Designing a minibinder against a DUF7344 domain-containing protein

Our target is a DUF7344 domain-containing protein from Halobacteriales.

Target sequence: MKNGVADGRADDSRAVPSPRDSESEAPPLSEDNLFDALSSKRGRYVLLALRRADGPVEIDDLVETVASWETGKPIDLVSQDHRKRVLTSLRHSQLPKLAMMGLIEYDETTVERDSYAEQADPYLDIAAARDQNVDL

Starting binder: MRRRNRRRLRRLFREYREAFREMGRWFRRFVRGGGAPSARARRAFRRSFRDFLRRFREELRELADDPEDERIVERAQESLRREYDRVRREAR

Here is the predicted structure of the unmutated complex.
């Protein structure tokens, strides 16, 4: 039998970096707001692309990934017009909304996951499993 | 040619205005519904408006050919700023 199955961290000299994880004190997002943000396919693609990346993503690279997933085409075959439409949409709709929710942080050139992003992950897993164009 | 540019100017303004109105409706709903800290949401909203104005000016100026076009740009910018002020007041 495993070492008590309870909480494996209670018995070990396992170093815990801080006595209290202040992130556990953050209030959860309202489900209505979370589902509203996730109702946008482009918004879901943004979050999926950022989760795949290790760190900040250039907006132009994000646009290429989202446009490729939307069309099912490799990046080389996505038209410049489509890339422009995705970029405009991200800047006018998806990025501002996701940032207001604390799911992402972004500036003129880069986007990255922010402190609330993990709350979306279970729902993103379900969406990605049903989407044949997303390559995680 | 000038008429084609004026139609593109007006279409671009309508697109920016509609995007900003949608963002304002979402922002008001988000603030009323609680959730993430409202200070973060207000900062992100202000930044988005600043970005909207900047991009709007850049794109419209590339299409503006004469003084009448410049007046259209000026009125459009003022329209967006009034909408921003309204959304801020309604979301207090």
């Amino acid at each position: 039998m495993k070492n008590g199955v309870a909480d494996g961290r209670a018995d070990d000299s396992r170093a815990v970096p801080s006595p209290r994880d202040s992130e556990s004190e953050a209030p959860p997002l309202s489900e209505d707001n979370l589902f509203d943000a996730l109702s946008s396919k482009r918004g879901r693609y943004v979050l999926l692309a950022l989760r795949r990346a290790d760190g900040p993503v250039e907006i132009d690279d994000l646009v290429e990934t989202v446009a490729s997933w939307e069309t099912g085409k490799p990046i080389d075959l996505v038209s410049q017009d489509h890339r422009k439409r995705v970029l405009t949409s991200l800047r006018h709709s998806q990025l501002p909304k996701l940032a207001m929710m604390g799911l992402i942080e972004y500036d003129e050139t880069t986007v990255e996951r922010d402190s609330y992003a993990e709350q979306a992950d279970p729902y993103l897993d379900i969406a990605a499993a049903r989407d044949q164009n997303v390559d995680l | 040619m000038r008429r084609r540019n004026r139609r593109r100017l007006r279409r671009l303004f309508r697109e920016y205005r509609e995007a900003f109105r949608e963002m304002g409706r979402w922002f008001r709903r988000f603030v009323r519904g609680g959730g993430a800290p409202s200070a973060r949401a207000r900062r992100a909203f202000r930044r988005s408006f600043r970005d909207f104005l900047r991009r709007f000016r850049e794109e419209l100026r590339e299409l503006a050919d004469d003084p009448e076009d410049e007046r259209i740009v000026e009125r459009a910018q003022e329209s967006l700023r009034r909408e921003y002020d309204r959304v801020r007041r309604e979301a207090r």

Every structure and outcome here is a computer model's view of the interface, not a laboratory measurement.

1. We begin with two binder edits, Y16A in the first helix and F52N in the second. Both original rings rest against the target's H92. On this prediction, the pair would make binding far weaker, so the starting binder remains our working design. The model cannot place the variant with confidence. The histidine probably needs aromatic company, though we cannot tell which ring is missed more.

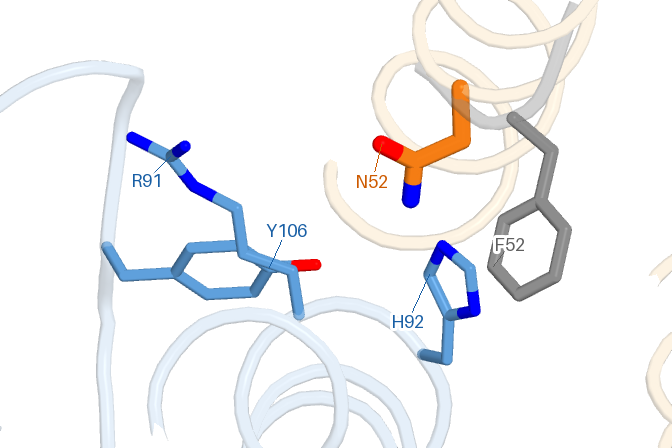
F52N near target R91, H92 and Y106, with the variant laid onto the earlier pose; the old side chain is gray, the new one orange and the target's residues blue. The close-ups each come from a single predicted structure, whose polar contacts are dashed; the text follows the consensus of the predictions, so the two can differ.

2. Next come R8A, in the first helix, and R92N, at the binder's very end. Neither arginine keeps a steady hold on the target. Our model estimates that these edits boost binding, and both enter the working design. The new residues make no lasting contact either, so the interface does not explain the gain.

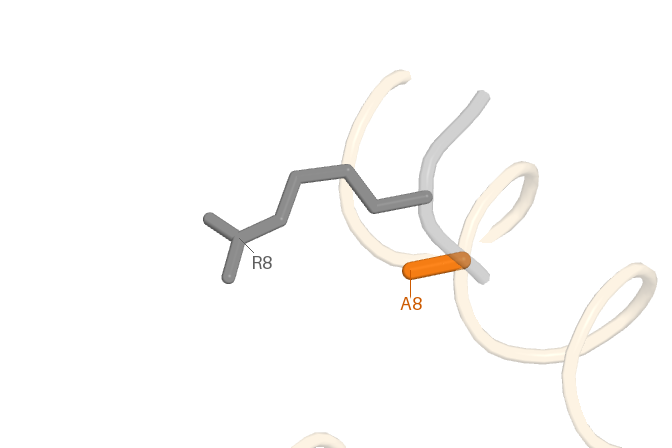
R8A, with no target residue near enough to be drawn.

3. Now Y16F takes the hydroxyl off a ring lying against target H92, and G34N replaces a loop glycine that has no regular partner. Predicted binding suffers badly, and we keep neither edit. F16 still meets H92 and N34 reaches target L29, but binder S48 loses its hydrogen bond to target Y106. The cost could lie in the missing hydroxyl, or in a loop that needs glycine's flexibility.

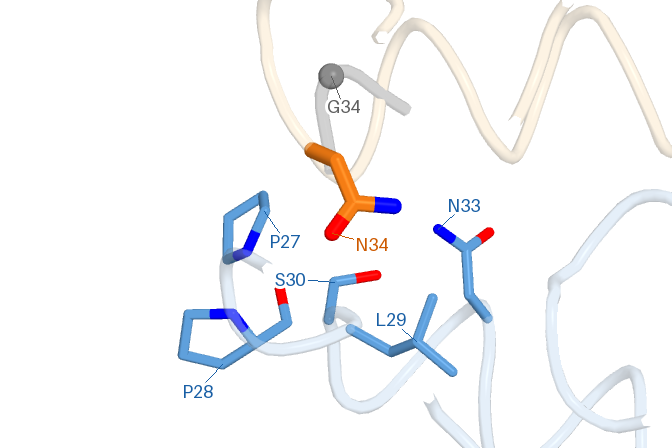
G34N beside target P27, P28, L29, S30 and N33.

4. Consider F45Q and R55Q, in the second helix. F45 leans on target M100, while R55 lies against target R91, positive charge beside positive charge. The computed verdict is a loss, and the working design stands. Q45 stays on M100 and Q55 hydrogen-bonds to target H92, but the binder shifts: its M23 picks up target K97, while its A19 and F30 leave target H92 and L29. Plausibly, a polar group beside methionine costs more than any relief from repulsion.

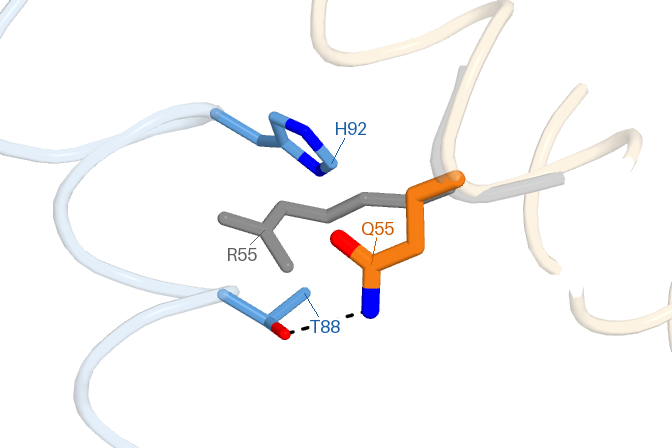
R55Q near target T88 and H92, with the old binder laid onto the new pose.

5. A19G and E22D each remove one carbon from the first helix. A19 touches target H92, and E22 forms a salt bridge with target K97. Due to these edits, the modelled interaction is undermined, so we leave them behind. D22 keeps the bridge, but G19 hardly reaches the histidine. That lost packing may be responsible, and both new residues are also poorer helix formers.

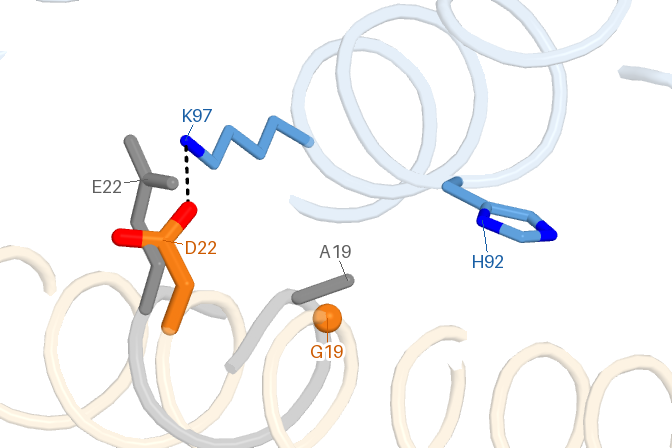
E22D and A19G with target H92 and K97.

6. This variant combines W26Q, G35F and A39R. W26, in the first helix, hydrogen-bonds to target D36 and lies across K97, M100 and M101. Loop residue G35 grazes target L29, and A39, in the second helix, has no steady partner. With these edits in place, the target is predicted to be engaged far worse than by the working design, which stays. No reliable pose emerges. Losing tryptophan's broad ring is the likeliest cause, though it is not tested alone.

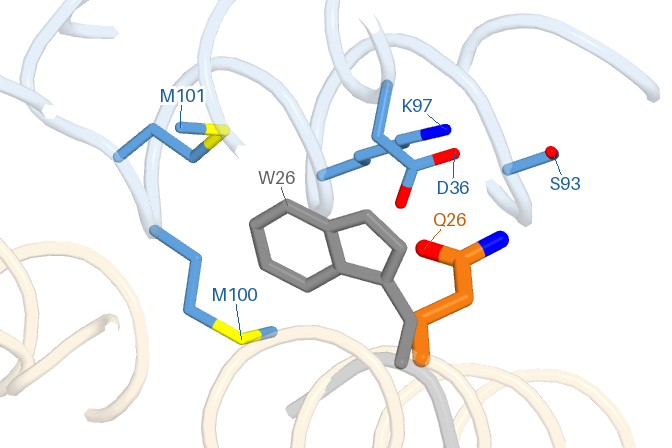
W26Q among target D36, S93, K97, M100 and M101.

7. A39R appears again, with A41V and F52I, all in the second helix. A39 makes no regular contact, A41 just brushes target M100, and F52 rests on target H92. On this prediction, the trio would make binding much weaker, and it is dropped. The model finds no convincing placement. Perhaps branched isoleucine cannot replace a flat ring against histidine, but the other edits may contribute.

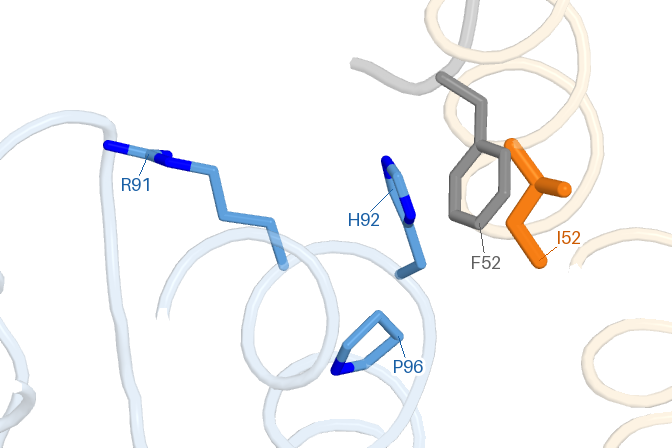
F52I near target R91, H92 and P96.

8. Now take F30L, G33R and A41V. Late in the first helix, F30 contacts target L29, N33 and M101, while G33 has no steady partner; A41 skims target M100. Our model estimates a large boost in binding, and all three edits join the working design. L30 fits against target N33, M100 and M101. The binder's R33 lies along target D32, hydrogen-bonds to target N33 and forms a salt bridge with target D36. V41 still only skims M100. Binder W26 trades its hydrogen bond to D36 for one to the target's K97 backbone and gains target A37, while the binder's G34 backbone bonds to N33. Arginine reaching an acidic patch is an attractive explanation, although the credit belongs to the set.

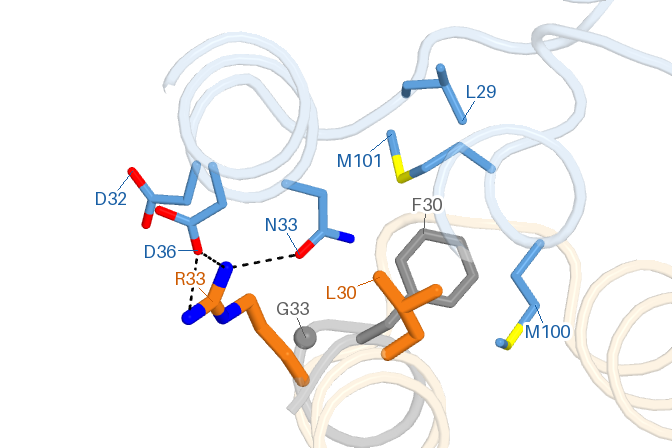
F30L and G33R with target L29, D32, N33, D36, M100 and M101.

9. Next are G35S and R54T. G35 makes a backbone-to-backbone hydrogen bond with target S30, and R54, in the second helix, pairs its charge with target E108. Predicted binding suffers, and we keep the working design. S35 bonds to target N33 and binder D51 gains a salt bridge with target R91, but binder G34 loses its bond to N33, and T54 scarcely reaches E108. The new contacts apparently fail to repay the lost ones.

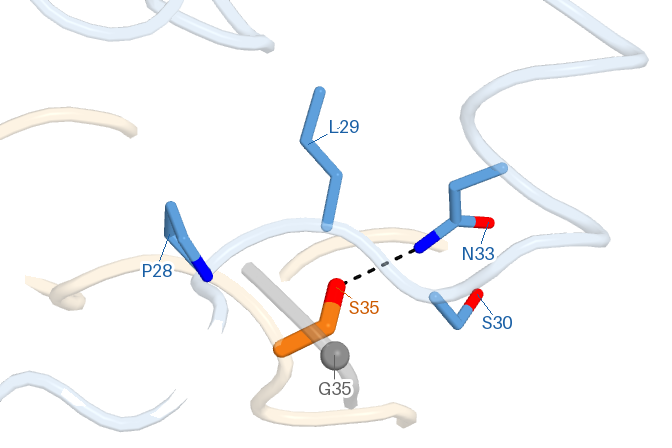
G35S beside target P28, L29, S30 and N33.

10. M23W and R33H both alter the first helix. M23 sits on target P96 and M100, and R33 engages target D32, N33 and D36. The computed verdict is a heavy loss, so neither is kept. With no trustworthy pose, we can only infer that tryptophan may crowd the site, or that the shorter, mostly neutral histidine cannot replace arginine's salt bridge.

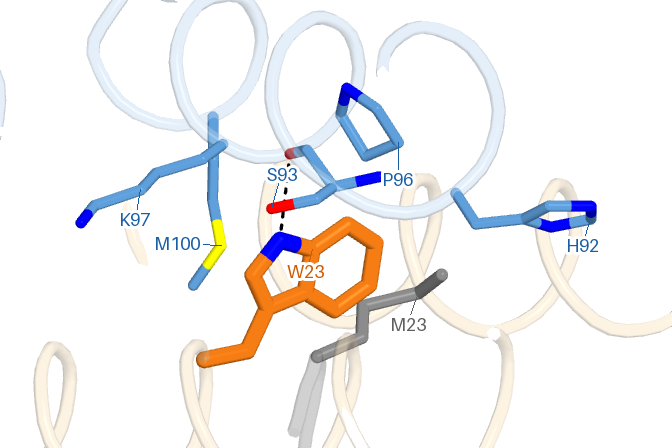
M23W near target H92, S93, P96, K97 and M100.

11. Here we have W26D, L30H and A36L. W26 spans target D36, A37, K97, M100 and M101; L30 meets target N33 and both methionines; and the binder's loop residue A36 brushes target L29 and N33. These edits undermine the modelled interaction and are set aside. D26 still touches K97 but brings its negative charge close to D36. H30 bonds to N33 and touches M101, and L36 gains target L29, M101 and Y116. Meanwhile, binder E22 loses its salt bridge, G35 its bond to target S30, and P37 its contact with Y116. Stripping nonpolar cover from the methionines probably outweighs the new leucine's packing.

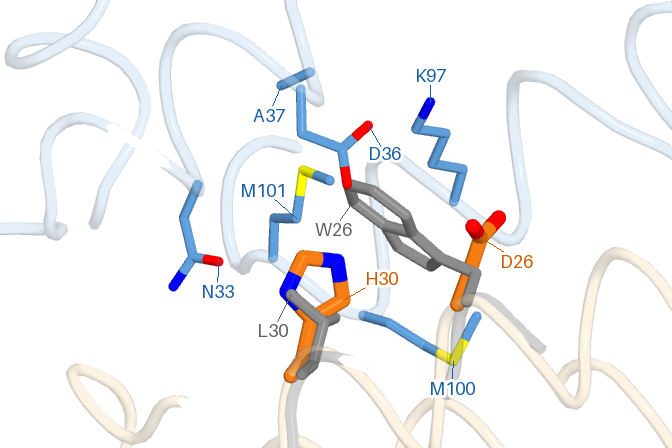
W26D and L30H with target N33, D36, A37, K97, M100 and M101.

12. Y16N replaces a ring on target H92, and D51K reverses a second-helix charge that lightly touches target Y106. With both in place, the target is expected to be engaged far worse than by the working design, which we retain. The binder's position becomes uncertain. This fits a need for tyrosine at 16, though a lysine near the target's R91 could also hurt.

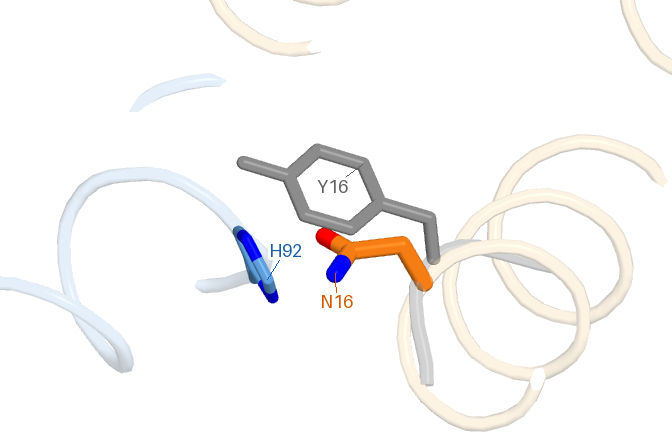
Y16N beside target H92, with the variant laid onto the earlier pose.

13. Now come Y16S, E22R and R47V. Y16 lies on target H92, while E22 and the second helix's R47 form salt bridges with target K97 and E105, respectively. On this prediction, binding would be far weaker, and nothing carries forward. The model settles on no dependable arrangement. Losing a ring and two charge pairings together seems reason enough, but we cannot divide the blame.

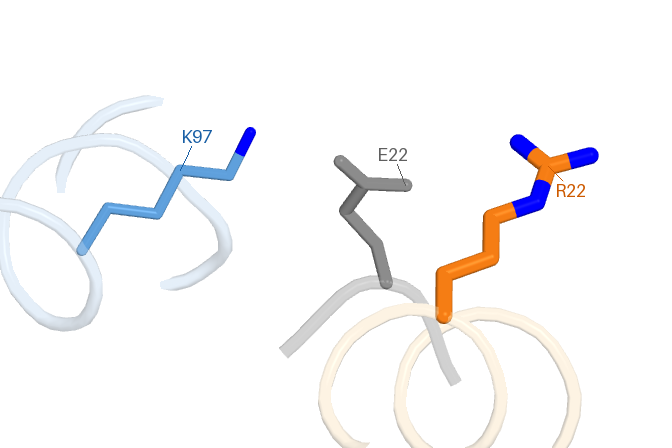
E22R beside target K97, with the variant laid onto the earlier pose.

14. The next edits are R3E, R29T and R54H. In the first helix, R3 has no steady partner and R29 forms a salt bridge with target D36; R54 forms one with target E108. Our model estimates that the edits boost binding, and the working design takes all three. H54 hydrogen-bonds to E108, E3 and T29 make no lasting contact, and binder E22 loses its bridge to target K97. These contacts do not explain the gain. Trimming the binder's large positive charge might help, but that is conjecture.

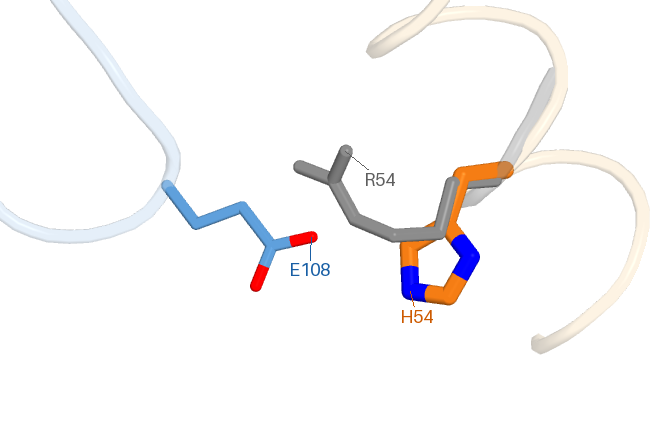
R54H with target E108.

15. Consider M23F, R47Q and E58A. M23 rests on target P96; in the second helix, R47 now only grazes target E105, and E58 has no regular contact. Predicted binding suffers greatly, so the working design is unchanged. F23 touches target S93, P96, K97 and M100, while Q47 and A58 hold nothing steadily. The binder shifts, its A19 leaving target H92 and its W26 leaving target D36 and A37. The bulkier ring may win its contacts at its neighbours' expense.

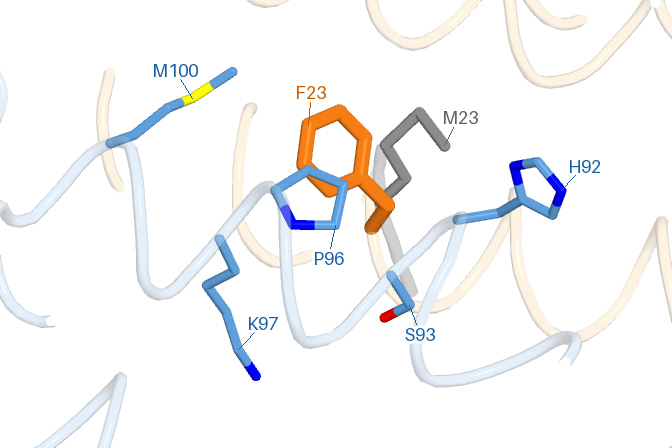
M23F near target H92, S93, P96, K97 and M100, with the old binder laid onto the new pose.

16. This variant carries E15A, W26S and F52I. E15, in the first helix, has no steady partner. W26 nestles among target N33, D36, A37, K97, M100 and M101, and F52 lies on target H92. The computed verdict is a large loss, and the edits are discarded. S26 only brushes K97 and M100, and neither A15 nor I52 holds the target. Binder G35 loses a bond to N33, and binder R40 and A44 come away from target Y116 and A99. Removing two rings probably hollows out the interface.

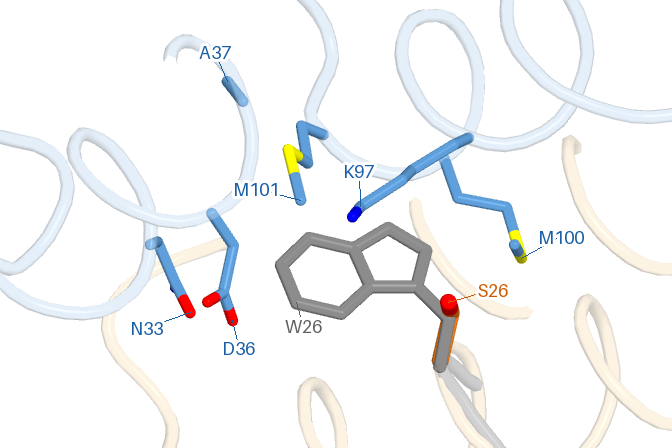
W26S among target N33, D36, A37, K97, M100 and M101.

17. We turn to M23F, A39R and R55D. M23 touches target P96, A39 has no regular partner, and R55 sits against the like-charged target R91. Due to these edits, the modelled interaction is severely undermined, and the working design stays. F23 meets target P96 and M100, D55 touches and hydrogen-bonds to target H92, and R39 finds no steady contact. The pose moves: binder Y16 gains target T88, but W26 loses target A37 and its bond to K97, and L30 loses target M101. Either F23 or D55 could drive this, since earlier variants edited at each position also shift.

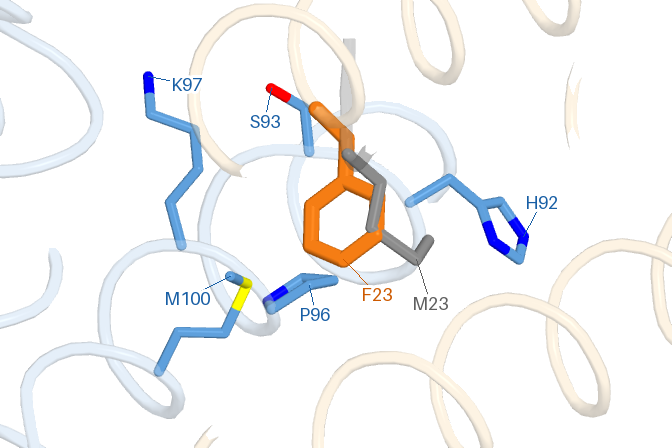
M23F with target H92, S93, P96, K97 and M100.

The best design overall is variant 14, carrying R3E, R8A, R29T, F30L, G33R, A41V, R54H and R92N. It is predicted to bind far better than the starting binder, with a confidently modelled interface.

Final sequence: MRERNRRALRRLFREYREAFREMGRWFRTLVRRGGAPSARVRRAFRRSFRDFLHRFREELRELADDPEDERIVERAQESLRREYDRVRREAN

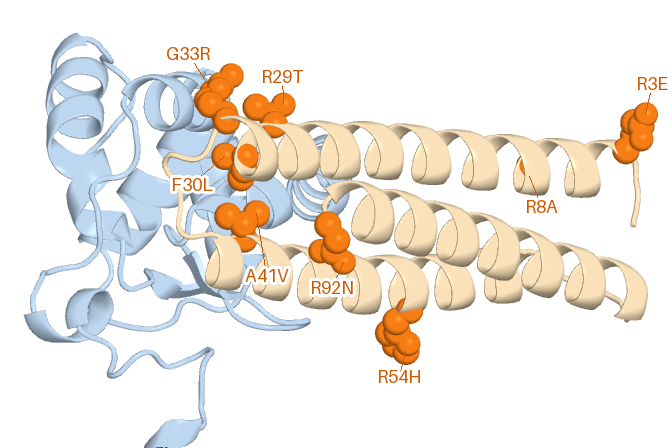
The final complex, with the target pale blue, the binder pale orange and the side chains that differ from the start as orange spheres.

So what does this target want? The predictions favor nonpolar cover over its P96, M100 and M101. Tryptophan at binder position 26 is the centrepiece, packing widely and hydrogen-bonding to the target's K97 backbone, supported by the binder's flexible M23 and by F27, L30, A44 and F45. Around target H92, they favor tyrosine at 16, alanine at 19 and phenylalanine at 52.

At the edges, they favor polar partners: arginine at 33 for target D32, N33 and D36, then glycines at 34 and 35, whose backbones bond to target N33 and S30. Binder R40 pairs with target D114, while S48 and H54 offer hydrogen bonds to target Y106 and E108.

The predictions disfavor variants that replace the rings at 16, 26, 45 or 52, put a bulky aromatic at 23, or give those loop glycines side chains. Because the edits always come in groups, each lesson is an inference. And charge pairing alone is a poor guide here: the best predicted design gives up salt bridges and keeps its R55 beside the target's R91.